Mutations in a minibinder against a UBC core domain-containing protein

The target was a UBC core domain-containing protein from sordariomyceta.

Target sequence: MTKHLQRRLLRDITELQQEPYPSVSLHTRDDDLRRACLVLRPEGWMPMHTTVIFVDRYPLVAPQIMMNTVVNHPNVIGSYICASVLNTFEGYTPSYTLKGIAIQMLSFFNS

Starting binder sequence: NLYQKFKNDAYDALPEDDEIIDEDEYEEYLENLEEIFEDAMEEIEKEFKRKIKKSSSKKEKKKLKKKYKRIAKNAKASKKYIKREIKEHYENQ

Nothing was measured at the bench; all structures and effects on binding are a model's predictions.

The first candidate carried R70A/Y81R, both in the binder's third helix. In the starting design, Arg70 hydrogen-bonded to the backbone of target Glu90, and Tyr81 lay against target Pro59 and Leu60. According to the structural model, the pair greatly decreased binding, and the starting design remained the parent. The candidate could not be placed reliably on the target. A charge facing a nonpolar patch and the removal of a hydrogen bond were both plausible causes.

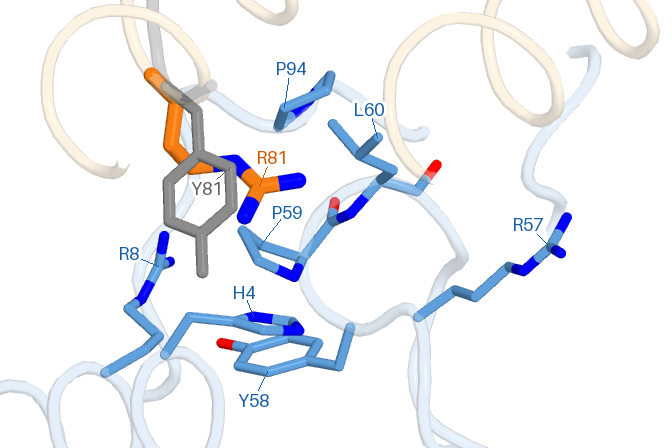
Y81R laid onto the parent's pose near target Pro59 and Leu60, with the old side chain gray, the new one orange and target residues blue. The close-ups each come from a single predicted structure, whose polar contacts are dashed; the text goes by what most predictions agree on, which may be fewer bonds.

Y11H/I82V altered binder Tyr11, which touched target Arg57 from the first helix, and Ile82, which touched target Leu60 from the third. The predicted outcome was an improvement, and this candidate became the parent. His11 reached both Arg57 and Leu60, and Val82 kept its contact with Leu60. Elsewhere, binder Lys7 lost touch with target Thr88, and binder Asn74 lost a hydrogen bond to target Thr93. The smaller side chains may have settled more comfortably around Leu60, though neither could be credited alone.

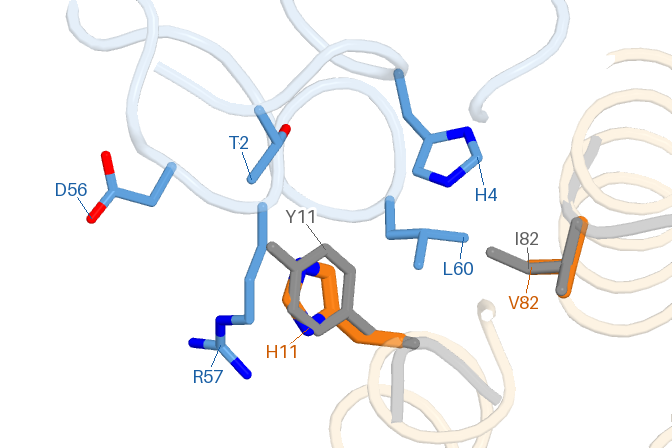
Y11H/I82V with target His4, Arg57 and Leu60.

D17S/R70K replaced binder Asp17, a loop residue that touched target Thr2 and Lys3 and hydrogen-bonded to the Lys3 backbone, along with Arg70, the partner of target Glu90. Our model suggested that recognition was essentially unaffected, so the parent stayed. Ser17 kept the hydrogen bond but not the Thr2 contact, and Lys70 found no lasting partner. Binder His89 gained a contact with target His4, while binder His11 lost target Leu60. Serine apparently covered the main role of aspartate, and the Arg70 contact looked dispensable, which cast suspicion on Y81R in the first candidate.

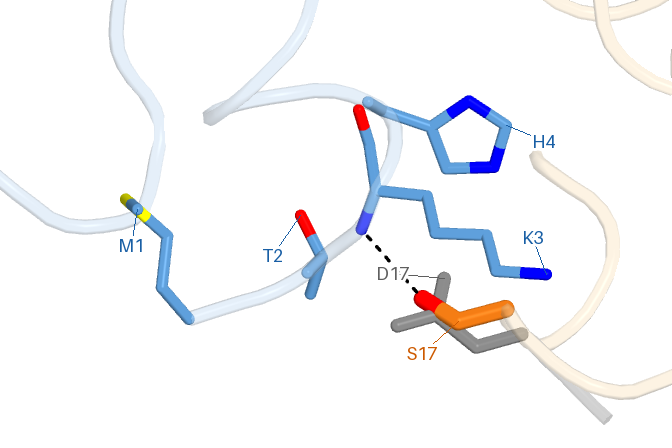
D17S with target Met1, Thr2, Lys3 and His4.

N74R/R84K changed the third helix, where Asn74 hydrogen-bonded to the backbone of target Tyr92 and touched Thr93, and Arg84 sat near the like charge of target Arg11. Modelled binding decreased sharply, and the mutations were dropped. Arg74 instead touched target Glu90 and Gly91 and bonded to the Glu90 backbone, a bond that binder Arg70 lost. Lys84 still faced Arg11 with a positive charge. Since that repulsion persisted, the rearrangement around the long Arg74 side chain seemed the likelier cause.

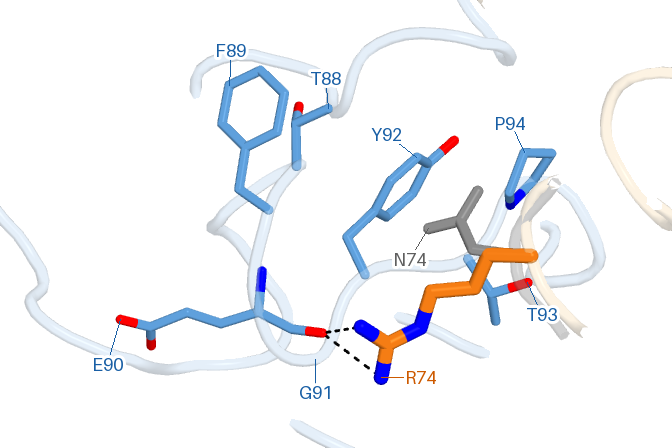
N74R with the target loop from Thr88 to Pro94.

Y3K/E88R exchanged binder Tyr3, which rested on target Phe89 from the first helix, and Glu88, which lay against target Arg7 from the third. The computed result was a decline in binding, and the parent was kept. Both new residues retained those partners, but Arg88 brought a positive charge close to Arg7. Binder Glu85 lost a hydrogen bond to target His4, and binder Asn74 traded its contact with target Thr93 for a bond to the Thr88 backbone. Charge repulsion and the loss of an aromatic pairing could both have contributed.

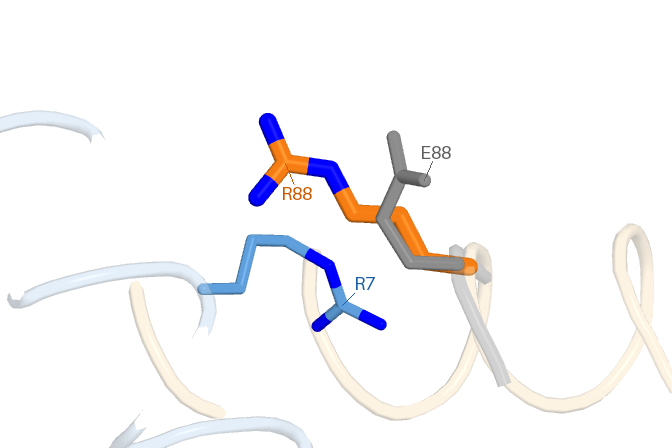
E88R with target Arg7.

R84E/E88H replaced two binder residues a helical turn apart: Arg84, near target Arg11, and Glu88, against target Arg7. Our model suggested that this enhanced recognition, and the candidate became the parent, with Y11H/I82V carried along. Glu84 only grazed Arg7, while His88 maintained the contact with it. No new salt bridge appeared, so relief of the repulsion from Arg11 was the simplest explanation, although His88 may also have helped.

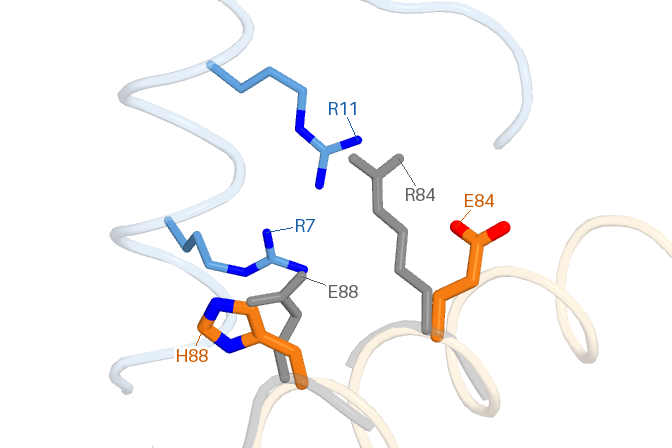
R84E/E88H with target Arg7 and Arg11.

H11E/A77V changed binder His11, which touched target Arg57 and Leu60, and Ala77, which brushed target Thr93, Pro94 and Ser95 from the third helix. According to the structural model, binding fell steeply, and the parent stood. Glu11 stayed against Arg57 without forming a salt bridge, left Leu60 and hydrogen-bonded to target His4, while binder Glu85 lost its own bond to His4. Val77 pressed on Pro94. The glutamate may have competed for His4, or the branched valine may have crowded the target loop.

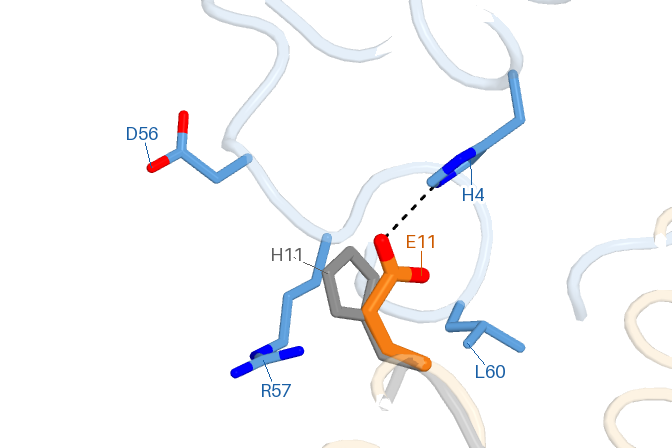
H11E with target His4, Asp56, Arg57 and Leu60.

K67Q/N74H altered third-helix Lys67, which had no stable target contact, and Asn74, the partner of target Tyr92 and Thr93. The predicted effect on binding was a decline, and neither mutation was kept. Gln67 likewise had no partner, while His74 preserved the Tyr92 backbone bond and touched Gly91 as well as Thr93. These contacts did not explain the loss, though the ring may have fitted the loop less well than an amide.

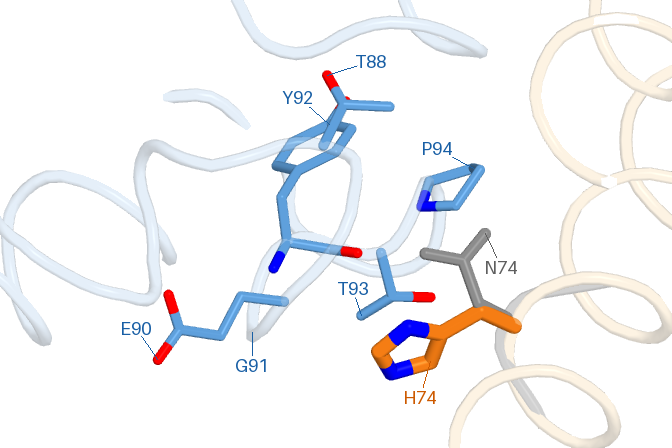
N74H with target Gly91, Tyr92 and Thr93.

E84L/E85Q removed two acids from the third helix. Glu84 had only slight contact with target Arg7, whereas Glu85 formed salt bridges with target Arg7 and Arg11 and hydrogen-bonded to His4. Our model suggested that the pair severely hindered recognition, so the parent was retained. Leu84 made no lasting contact. Gln85 touched His4 and hydrogen-bonded to Arg7, but a neutral amide cannot form salt bridges, and their loss probably accounted for much of the drop.

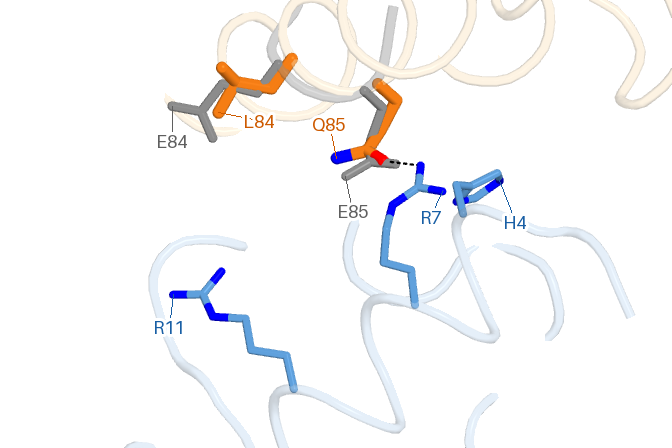
E84L/E85Q with target His4, Arg7 and Arg11.

H11Y/K67Q returned binder His11, which lay against target Arg57 and Leu60, to tyrosine and again replaced the unengaged Lys67. According to the structural model, binding was about the same, and the parent stayed. Tyr11 touched both of those target residues, and Gln67 had no steady partner. Either ring therefore seemed acceptable at position 11, hinting that I82V mattered in the earlier gain. The result also pointed to N74H as the harmful half of K67Q/N74H.

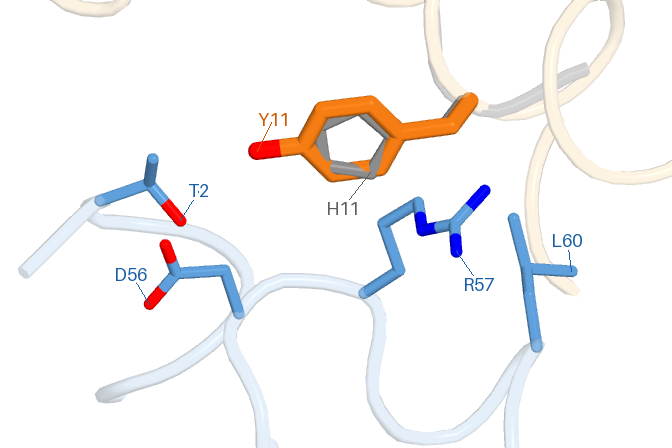
H11Y with target Thr2, Asp56, Arg57 and Leu60.

D18L/N74T changed Asp18 in the binder's loop, which just reached target Lys3, and Asn74, which bonded to the backbone of target Tyr92. The computed outcome was a large decline, and the candidate was set aside. No dependable pose emerged, leaving its contacts unknown. Threonine is shorter than asparagine and may have failed to reach the target backbone, but an effect of leucine on the binder's loop could not be excluded.

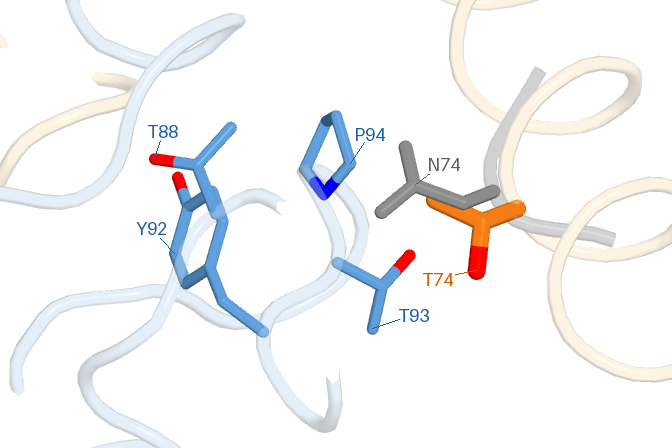
N74T laid onto the parent's pose, with target Thr88, Tyr92, Thr93 and Pro94.

L14V/D17Q fell within the binder's loop, where Leu14 leaned on target His4 and Asp17 engaged target Thr2 and Lys3. Our model suggested much poorer recognition, and the parent was kept. Val14 still met His4, but Gln17 touched only Lys3 and lacked the backbone hydrogen bond. Binder Gln4 also lost contact with target Phe89. Since the tolerated serine had preserved that hydrogen bond, its loss was a plausible cause, alongside the shortening at position 14.

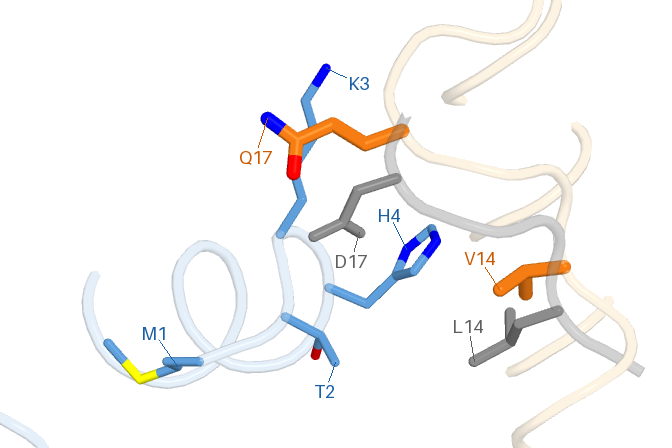
L14V/D17Q with target Met1, Thr2, Lys3 and His4.

K7L/K79Y replaced first-helix Lys7, which touched target Leu60 and hydrogen-bonded to its backbone, and third-helix Lys79, which had no regular partner. The structural model left binding roughly unaffected, and the mutations were not carried forward. Leu7 only skimmed target Leu60 and Thr88, Tyr79 stayed unengaged, and binder Asn74 regained its hydrogen bond to target Thr93. Either the Lys7 bond contributed little, or the regained bond made up for it.

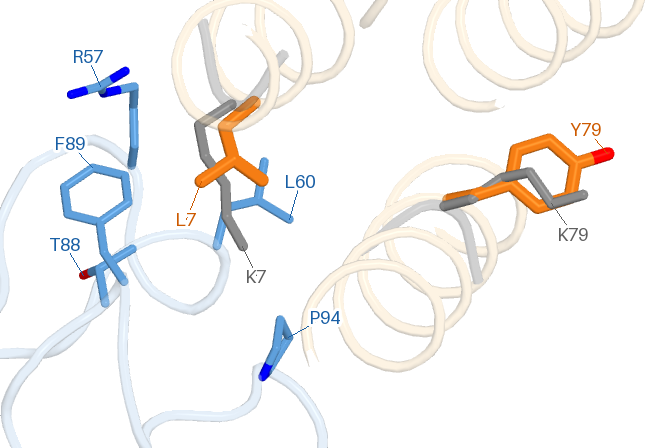
K7L/K79Y with target Arg57, Leu60, Thr88 and Phe89.

Y3T/D17I put branched side chains in place of binder Tyr3, which rested on target Phe89, and Asp17, which bonded to the backbone of target Lys3. The predicted outcome was a steep decline in binding, so the parent remained. The model could not settle on a bound arrangement. Isoleucine has no side-chain group for hydrogen bonding and threonine offers far less surface than tyrosine, so both sites may have suffered.

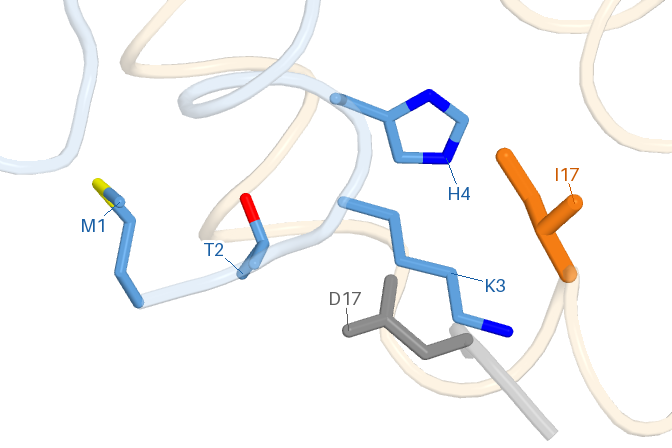
D17I laid onto the parent's pose, with target Met1 through His4.

A10P/E84Q altered two binder residues with only glancing contacts: first-helix Ala10, near target Leu60, and Glu84, near target Arg7. Our model suggested that recognition was strongly hindered, and the candidate was dropped. Pro10 still grazed Leu60, and Gln84 had no steady contact. Binder Lys7 lost its hold on Leu60, and binder Asn8 lost its hydrogen bond to target Arg57, although binder Asp9 gained a salt bridge there. Proline lacks the backbone NH that a helix relies on, so it probably distorted this stretch.

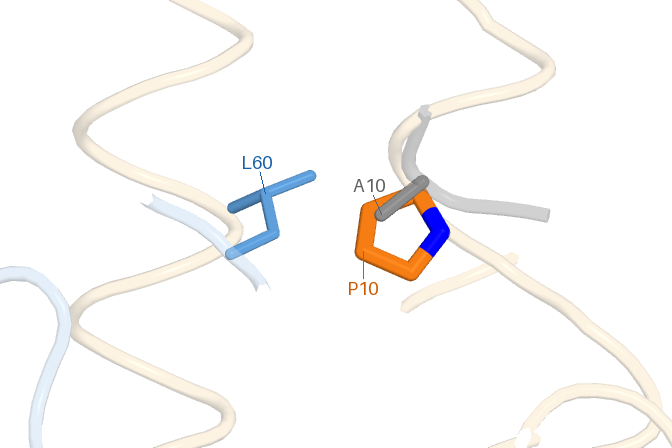
A10P with target Leu60.

P15M/D17E changed the binder's loop at Pro15, which lightly touched target His4, and Asp17, the partner of target Thr2 and Lys3. According to the structural model, binding decreased greatly, and the parent stood. Neither new residue held a target contact, the binder shifted position, and its Gln4 parted from target Phe89. Keeping the negative charge was evidently not enough. Glutamate may have been too long, or the loop may have needed the stiffness of proline.

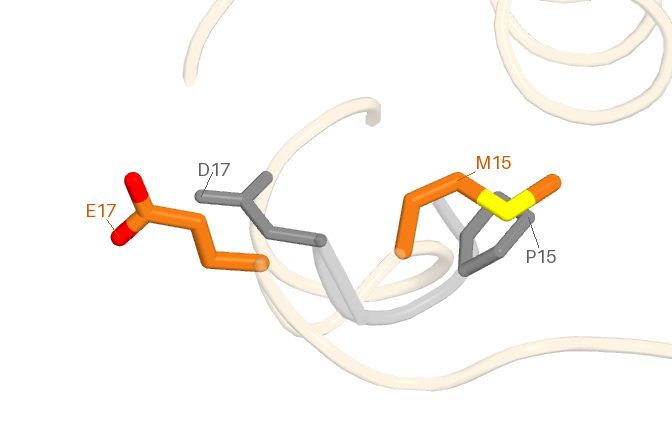
P15M/D17E, with the parent laid onto the new pose and no target residue near enough to be drawn.

Y3F/Y81D replaced two binder tyrosines, Tyr3 against target Phe89 and Tyr81 against target Pro59 and Leu60. The computed result was a large decline in binding, and the parent was kept. No trustworthy pose was obtained. Because phenylalanine preserves the ring at position 3, Asp81 was the likelier cause: like arginine before it, it offered a charge to a nonpolar patch.

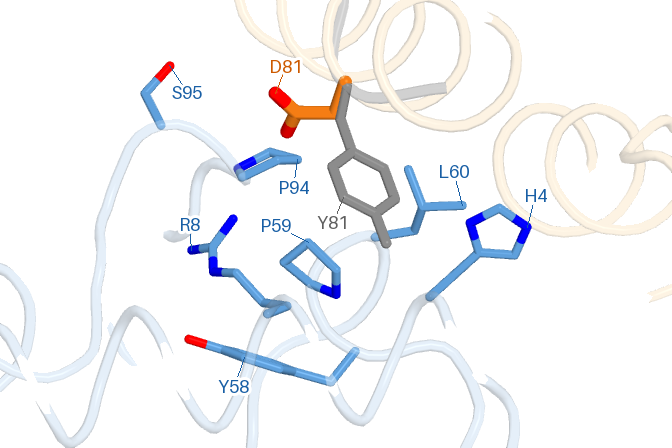
Y81D laid onto the parent's pose, with target Tyr58, Pro59, Leu60 and Pro94.

A77M/H89Y enlarged two third-helix residues, Ala77, which brushed target Thr93 through Ser95, and His89, which just reached target His4. Our model suggested that this badly hindered recognition, and the mutations were discarded. The candidate had no reliable placement from which to read contacts. Together with the earlier valine candidate, it suggested little room at position 77, though that position was never changed alone.

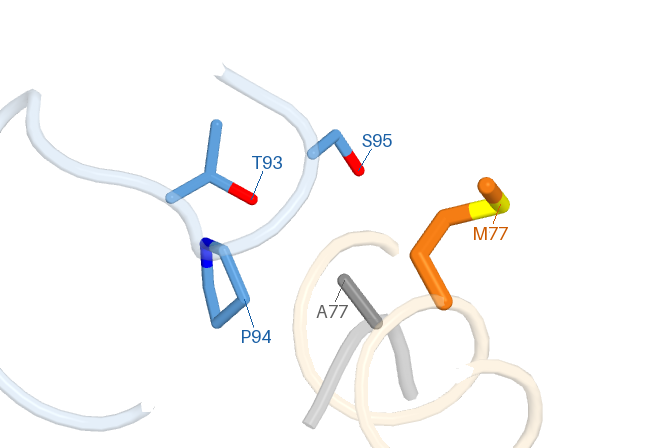
A77M laid onto the parent's pose, with target Thr93, Pro94 and Ser95.

The best design overall carried Y11H/I82V/R84E/E88H. It was predicted to bind better than the starting design, and its interface was modelled with confidence.

Final binder sequence: NLYQKFKNDAHDALPEDDEIIDEDEYEEYLENLEEIFEDAMEEIEKEFKRKIKKSSSKKEKKKLKKKYKRIAKNAKASKKYVKEEIKHHYENQ

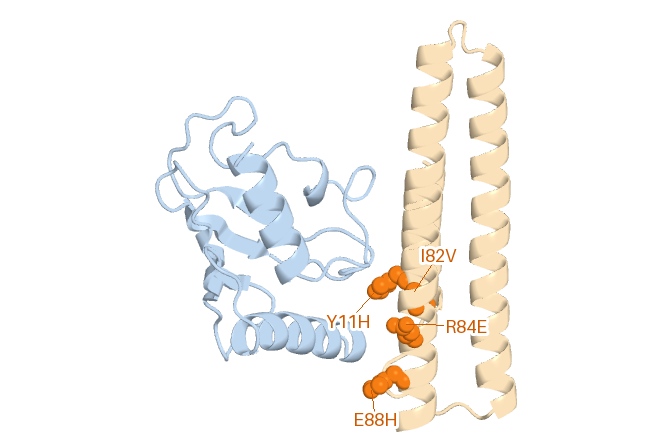
The whole final complex, with the target pale blue, the binder pale orange and the side chains changed by Y11H/I82V/R84E/E88H as orange spheres.

Because mutations came in pairs, the preferences of single positions are inferences. Against target Pro59 and Leu60, the predictions favored an aromatic residue at binder position 81 and a compact nonpolar one at 82, with histidine or tyrosine at 11 spanning target Arg57 and Leu60. Opposite the target helix bearing His4, Arg7 and Arg11, they favored a salt-bridging glutamate at 85 and no positive charge at 84 or 88, where glutamate and histidine did best.

Along the target's backbone, the predictions favored short polar side chains: aspartate or serine at binder position 17 for target Lys3, and asparagine at 74 for target Tyr92. They also supported keeping an aromatic residue at binder position 3 against target Phe89, alanine at 77, and the loop's Leu14 and Pro15. Binder positions 7, 67, 70 and 79 appeared more forgiving. The changes to avoid, by these predictions, were a charge at 81, neutralizing 85, longer or nonpolar side chains at 17, replacing Asn74, added bulk at 77 and proline within the first helix.